The target was a GrpB family protein from Mammaliicoccus sciuri.

Target sequence: KGLIKIKKVNIEKYNLYWVNLFAKESNNIKSIFGDELHSIHHIGSTSIPHISAKPIIDIMPIVNNIDNVDKYNHDFEKFDYDVHGEYGIVNRRYFTKLDKETNKKLYHVHVYDCKDDKNINRHLAFRDFLIEFPEVAK

Starting nanobody, numbered sequentially along the chain: DVQLVESGGGLVQPGGSLRLSCAASESVRGVDFMAWYRQGPGEQRELVAVIFSSGTTSYADSVKGRFTISRDNAKNMVYLLMSNLRPEDTAVYYCNRNFGLPWGQGTQVTVSS

The two are predicted to dock like this:
Amino acid sequence: KGLIKIKKVNIEKYNLYWVNLFAKESNNIKSIFGDELHSIHHIGSTSIPHISAKPIIDIMPIVNNIDNVDKYNHDFEKFDYDVHGEYGIVNRRYFTKLDKETNKKLYHVHVYDCKDDKNINRHLAFRDFLIEFPEVAK
Amino acid sequence: DVQLVESGGGLVQPGGSLRLSCAASESVRGVDFMAWYRQGPGEQRELVAVIFSSGTTSYADSVKGRFTISRDNAKNMVYLLMSNLRPEDTAVYYCNRNFGLPWGQGTQVTVSS
């Protein structure tokens, strides 16, 4: 009953706090990957100012070599992440962390190789377009 | 690691203005965003302004219409122009970017009559 309510009702007005959540969690992810991390980006709807979104923080770490990422699975688990492997996208690594209080997914982490232009551009181009042209965003 | 140095704080009367500066050791071109935060006495650090790579800005409700964030990519500088300052704006102000890097020393802004 309560879990169903939590999952159904979750569209919120843009909250600048989402940028703060991304920044804090990015520190954790940088501490996991160290020199493997090439760059890290806030993506998805919470990264687009002035639109309403589900408050899920989508994070895209870009790594030098995706084949190295599985070595860090235990480190992600230490930060309360669930490890999902590729989860339907070849050569991606996917991790999720729940908000312990609400049992709803709070962070979705999409890891790509720095050479995976197609997937990286899909996320970044979508975000950047809607930031620049907010009248197009719902 | 990038290093960020905040400056421009000071003592100012209510209604006054200050311009804060953030000097970055690395280019600010190409990062997803740069942001200003503040931490008042006994308070948690809060985000007050952000400027995205596109130039789009967003502000906390408490500072909208009074604060303006801007950047100068050629100088690796980010600024916070604060006007119509109020006592509740008293805080240490910090800048940061999309990685949430280690905080610098910050710059103190005190608004008092």
């Amino acid at each position: 009953k309560g879990l169903i309510k939590i999952k159904k009702v979750n569209i919120e007005k843009y909250n600048l706090y989402w940028v703060n959540l991304f920044a804090k969690e990015s520190n954790n992810i940088k501490s996991i990957f160290g020199d493997e991390l090439h760059s890290i980006h806030h993506i998805g709807s919470t990264s687009i100012p002035h639109i309403s979104a589900k408050p899920i923080i989508d994070i895209m770490p870009i790594v030098n070599n995706i084949d190295n990422v599985d070595k860090y699975n235990h480190d992600f688990e230490k930060f309360d992440y669930d490890v999902h492997g590729e989860y339907g996208i070849v050569n991606r690594r996917y991790f999720t962390k729940l908000d312990k209080e609400t049992n709803k997914k709070l962070y979705h982490v999409h890891v790509y190789d720095c050479k995976d232009d197609k997937n990286i551009n899909r996320h970044l181009a979508f975000r950047d377009f809607l930031i620049e042209f907010p009248e197009v965003a719902k | 690691d990038v290093q960020l140095v905040e400056s421009g704080g000071g003592l100012v009367q209510p209604g006054g203005s200050l311009r804060l500066s953030c000097a970055a050791s690395e280019s600010v071109r190409g990062v997803d965003f740069m942001a200003w935060y503040r931490q008042g006495p006994g308070e948690q650090r809060e985000l007050v302004a952000v400027i995205f790579s596109s130039g789009t800005t967003s502000y906390a409700d408490s500072v909208k219409g009074r604060f303006t964030i801007s950047r100068d990519n050629a100088k690796n500088m980010v600024y916070l122009l604060m006007s119509n300052l109020r006592p509740e704006d008293t805080a240490v102000y910090y800048c940061n970017r999309n990685f949430g890097l280690p905080w610098g020393q910050g710059t103190q802004v005190t608004v008092s009559s």

All structures and outcomes here were computed rather than measured.

The F52L+Y59P+F99L design was compared with the starting nanobody, and its predicted binding was far worse. Originally, Phe52 in CDR2 rested against target Pro49, Tyr59 grazed target Leu16, and Phe99 in CDR3 lay against target Ile40. The variant could not be placed reliably. Removing aromatic rings may have cost packing, and proline may have strained the backbone, but the effects could not be separated.

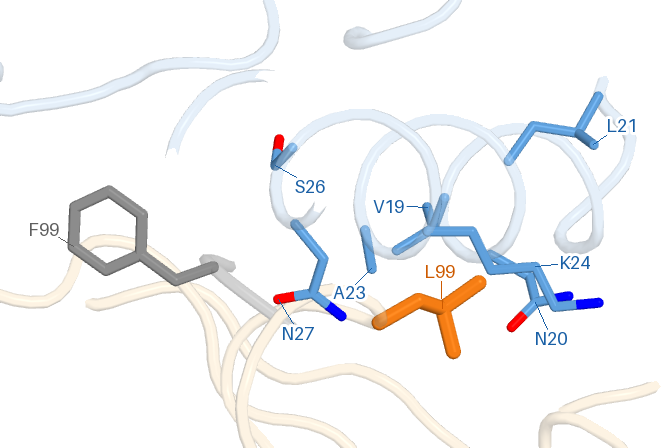
F99L overlaid on the earlier pose, with the old side chain gray, the new one orange and target residues, including Ala23, Ser26 and Asn27, blue. The close-ups each come from a single predicted structure, whose polar contacts are dashed; the text goes by what most predictions agree on, which may be fewer bonds.

The predicted outcome of D32S+S58F+G100N, also made on the starting sequence, was a large loss of binding. Asp32 in CDR1 had hydrogen-bonded to target His41 and formed a salt bridge with target Arg127, while the binder's Gly100 backbone had bonded to target Asn27. No trustworthy complex emerged. Serine gave up the negative charge, and phenylalanine may have been too bulky where Ser58 had skimmed target Tyr14, Leu16 and His50.

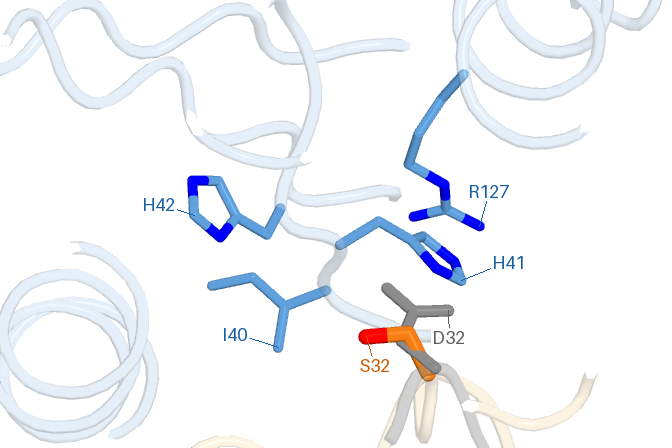
D32S overlaid on the earlier pose, with target Ile40, His41, His42 and Arg127.

Judged against the starting nanobody, F33W+S58A+N98Q had a firmer modeled hold, and it became the running best. Trp33 in CDR1 covered target Val19 and Phe22 as phenylalanine had, and Ala58 kept serine's light contacts. In CDR3, Gln98 lost the hydrogen bond Asn98 had made to the backbone of target Ile40 and only brushed the surface. A broader ring on the hydrophobic face of the target's helix could explain the gain, though no mutation was tested alone.

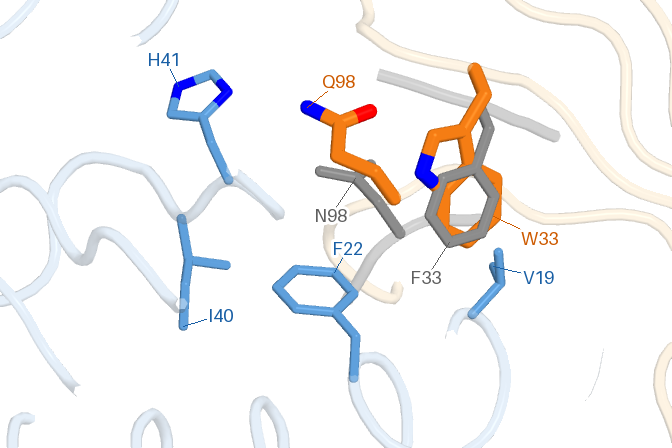
N98Q and F33W with target Val19, Phe22, Ile40 and His41.

Modeling suggested that adding T56M cost the binder much of its affinity. In CDR2, Met56 kept threonine's contact with target Pro49 and also reached target Ile131, while the binder's Phe99 lost its packing against target Leu37. The longer side chain may have shifted the binder, so an extra hydrophobic contact was not necessarily a benefit.

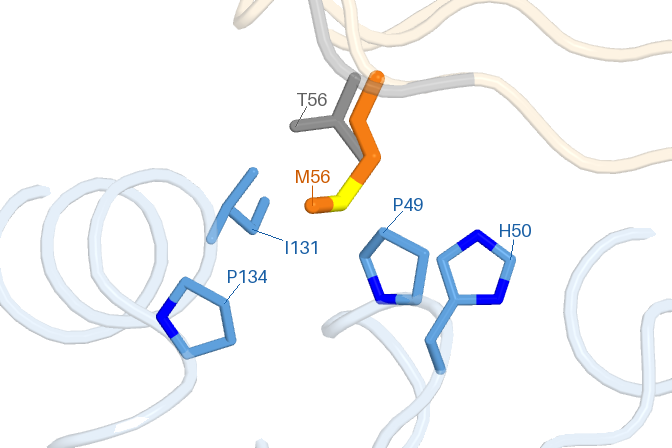
T56M with target Pro49, His50, Ile131 and Pro134.

The F52M design was assessed against the running best, and its computed binding was far worse. Phe52 by now lay against both Pro49 and Ile131 of the target, whereas the methionine version had no dependable placement. A flexible chain, though hydrophobic, probably could not replace a flat, rigid ring.

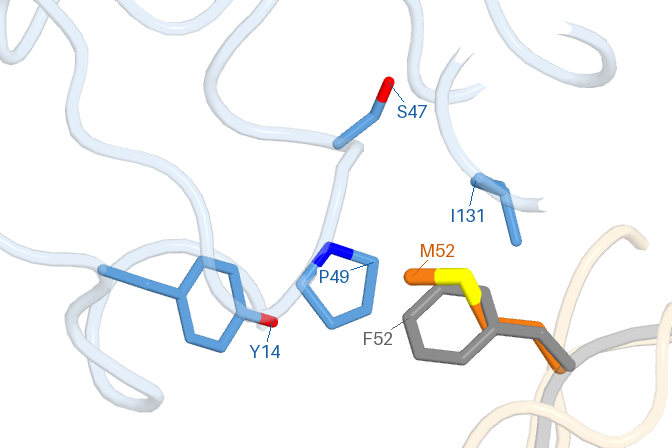
F52M with target Tyr14, Ser47, Pro49 and Ile131.

For F52A+Y59L+Q98N, the prediction was a steep loss of binding. The model settled on no clear arrangement. The binder's Tyr59 and Gln98 had made only glancing contacts, so the likeliest cause was stripping the Phe52 ring away from target Pro49 and Ile131. The return to Asn98 could not be judged separately.

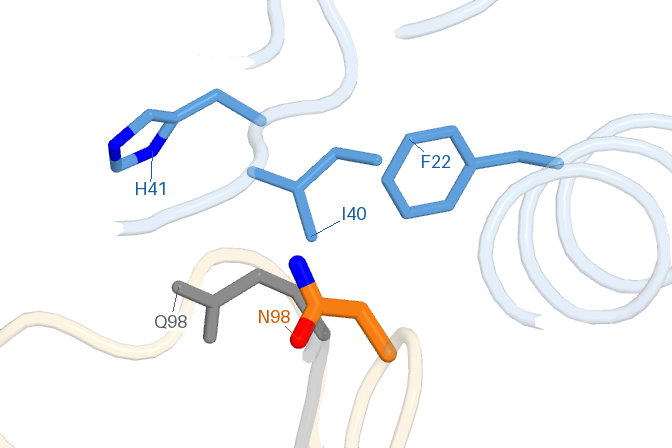
Q98N with target Phe22, Ile40 and His41.

Next to the running best, A58G had a far looser predicted hold. Ala58 in CDR2 had only skimmed target Tyr14, Leu16 and His50, yet with glycine the complex became uncertain. Such light contacts hardly explained the drop. Glycine's backbone freedom may have unsettled the neighboring Thr57, whose backbone hydrogen-bonded to target His50.

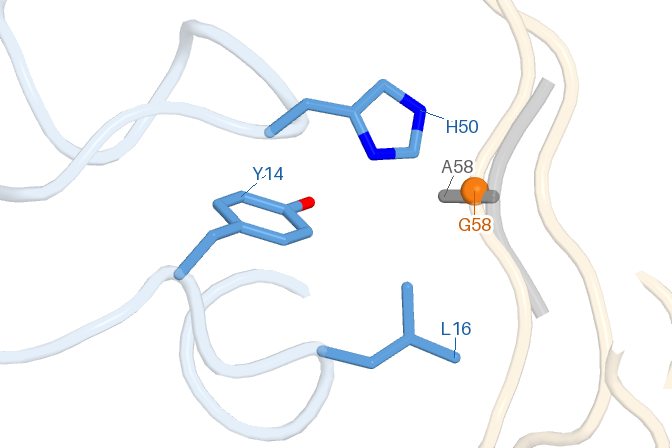
A58G with target Tyr14, Leu16 and His50.

Upon F52L alone, the binder's modeled affinity fell sharply. No convincing interface replaced the one in which Phe52 had met target Pro49 and Ile131. Leucine presumably lacked the reach and flat face to span them, and this mutation could have been enough to undo the first design.

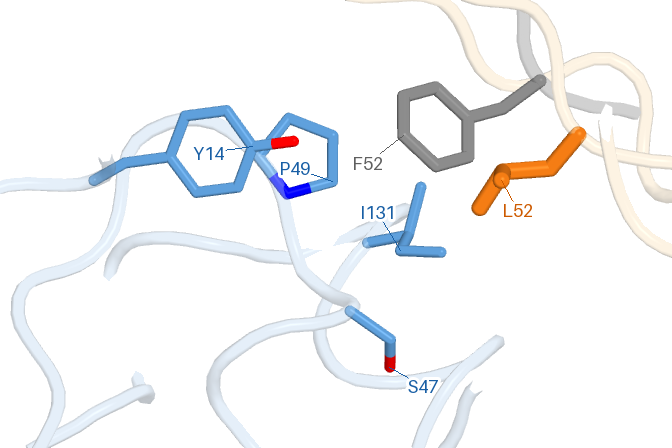
F52L with target Tyr14, Ser47, Pro49 and Ile131.

F99K was weighed against the running best, and its predicted binding was far worse. The binder's Phe99 had nestled among target Lys30, Leu37, Ser39 and Ile40, but the lysine variant could not be positioned with confidence. Losing the ring and bringing a positive charge near target Lys30 were both plausible penalties.

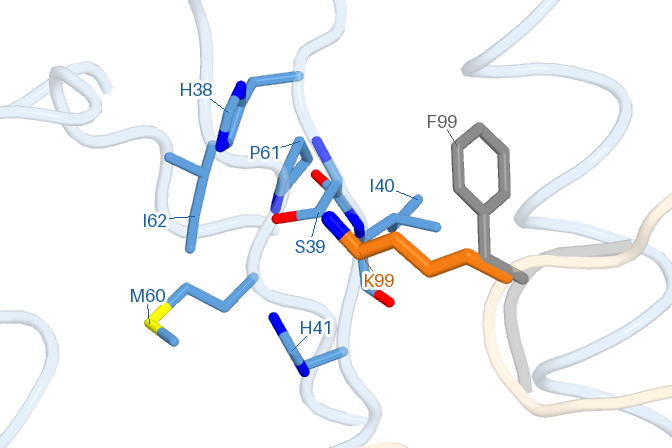
F99K overlaid on the earlier pose, with target residues including His38, Ser39, Ile40 and His41.

The computed result of F52T was a large loss of binding. Its placement on the target was unresolved. Short, polar and branched near the backbone, threonine seemed poorly suited to covering target Pro49 and Ile131 as phenylalanine had.

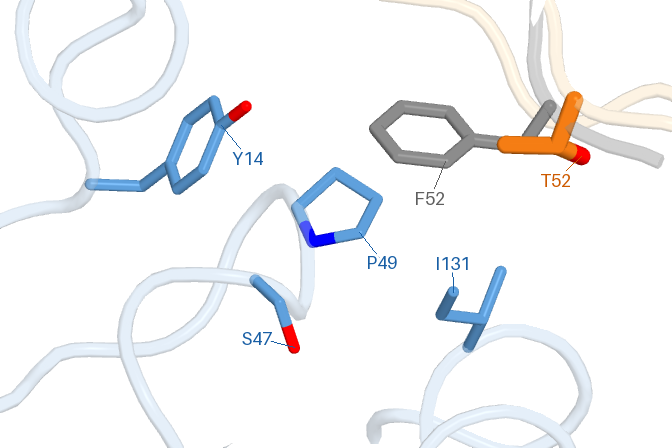
F52T overlaid on the earlier pose, with target Tyr14, Ser47, Pro49 and Ile131.

Compared with the running best, F52W was predicted to hold the target more firmly, and it was carried forward. Trp52 kept the contacts with target Pro49 and Ile131 and extended to target Val19, which the binder's Trp33 also touched. Taken with the methionine, leucine and threonine results, this suggested that the site rewarded a broad aromatic surface more than hydrophobicity alone.

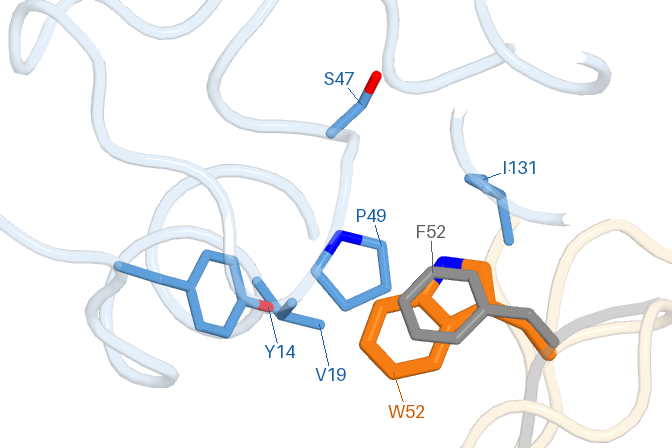
F52W with target Tyr14, Val19, Ser47, Pro49 and Ile131.

Modeling indicated that the binder gained affinity upon L101A, which joined the running best. Neither leucine nor alanine at this CDR3 position made a lasting contact with the target, so the contacts did not explain the gain. The smaller residue may have helped the loop carrying Phe99 and Gly100 settle.

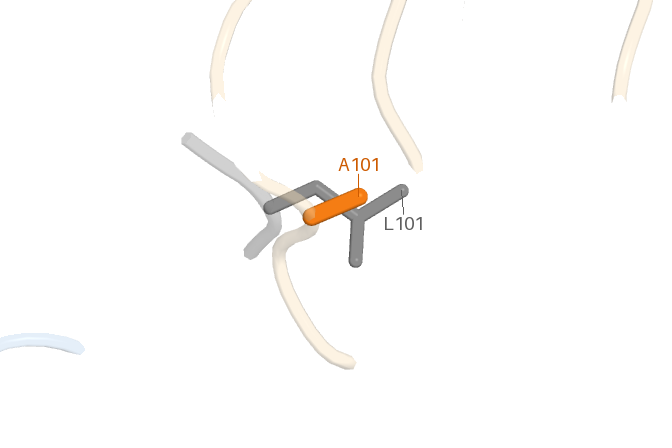
L101A, with no target residue close enough to be drawn.

When D32E was set against the new running best, its predicted binding was far worse. Glu32 kept aspartate's hydrogen bond to target His41 and salt bridge with target Arg127, and even added packing against that arginine. Elsewhere, however, the binder's Gly100 lost its backbone hydrogen bond, by then made to target Lys30. Accommodating the extra methylene may have displaced CDR3, which would make length as important as charge here.

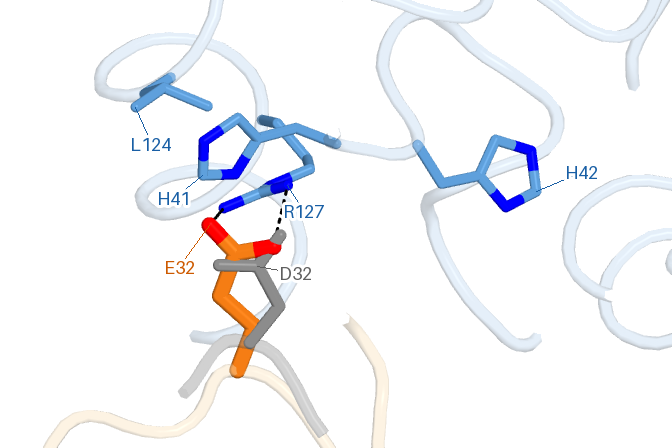
D32E with target His41, His42, Leu124 and Arg127.

The modeled outcome of W33V+S54I+A58T was a heavy loss of binding. Val33 no longer engaged target Val19 and Phe22, and the binder's Phe99 came away from target His38 and Ser39. CDR2 actually gained packing: Ile54 against target Ile131 and Glu132, Thr56 against target Ile131, and Thr58 against target Leu16. Those additions apparently could not offset the missing ring at position 33, although they may also have tilted the binder.

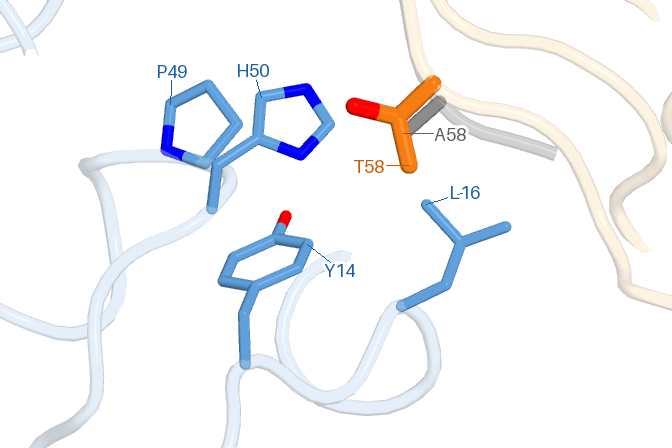
A58T with target Tyr14, Leu16, Pro49 and His50.

The predicted hold of W33Y+S54G+T57R was about as firm as that of the running best, which stayed unchanged. Tyr33 covered target Val19 and Phe22 as tryptophan had. Arg57 preserved the hydrogen bond to target His50, understandably, since it came from the binder's backbone. Gly54 grazed target Glu132 where serine had grazed Ile131, and the binder's Thr56 gained packing against target Ile131 and a hydrogen bond to its backbone. Another aromatic residue thus seemed acceptable at position 33, though opposing effects could have canceled.

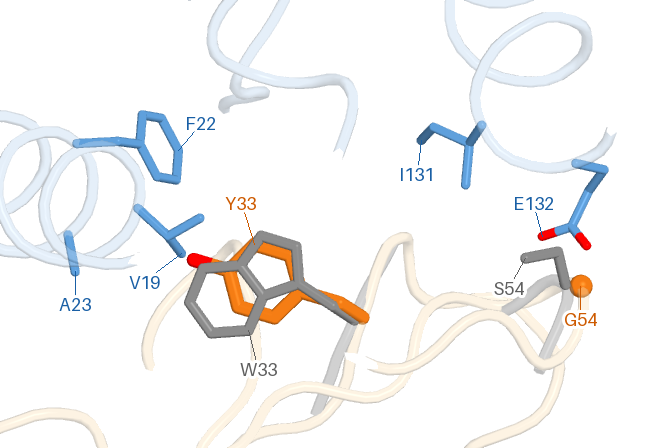
W33Y and S54G with target Val19, Phe22, Ala23, Ile131 and Glu132.

The best design overall was F33W+F52W+S58A+N98Q+L101A, with a confidently modeled interface and far better predicted binding than the start.

Final sequence: DVQLVESGGGLVQPGGSLRLSCAASESVRGVDWMAWYRQGPGEQRELVAVIWSSGTTAYADSVKGRFTISRDNAKNMVYLLMSNLRPEDTAVYYCNRQFGAPWGQGTQVTVSS

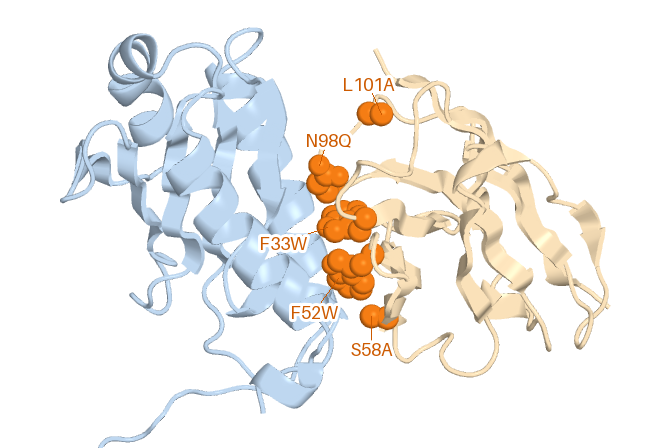
The whole final complex, with the target pale blue, the binder pale orange and the side chains that differ from the start as orange spheres.

For this target, the predictions favored aromatic side chains at binder positions 33, 52 and 99. That meant tryptophan, or possibly tyrosine, at 33 over target Val19 and Phe22, tryptophan at 52 across target Val19, Pro49 and Ile131, and phenylalanine at 99 against target Lys30 and the stretch from Leu37 to Ile40. They also favored the short, acidic Asp32 beside target His41 and Arg127.

Support came from the binder's Leu47 and Val50 around target Leu16, Thr56 on target Pro49, and backbone hydrogen bonds from Thr57 and Gly100 to target His50 and Lys30, respectively. Alanine suited binder positions 58 and 101. The predictions argued against nonaromatic replacements for the key rings, most clearly at 52, against glycine at 58, and against lengthening 32 to glutamate or 56 to methionine, where a contact gained locally came with one lost in CDR3.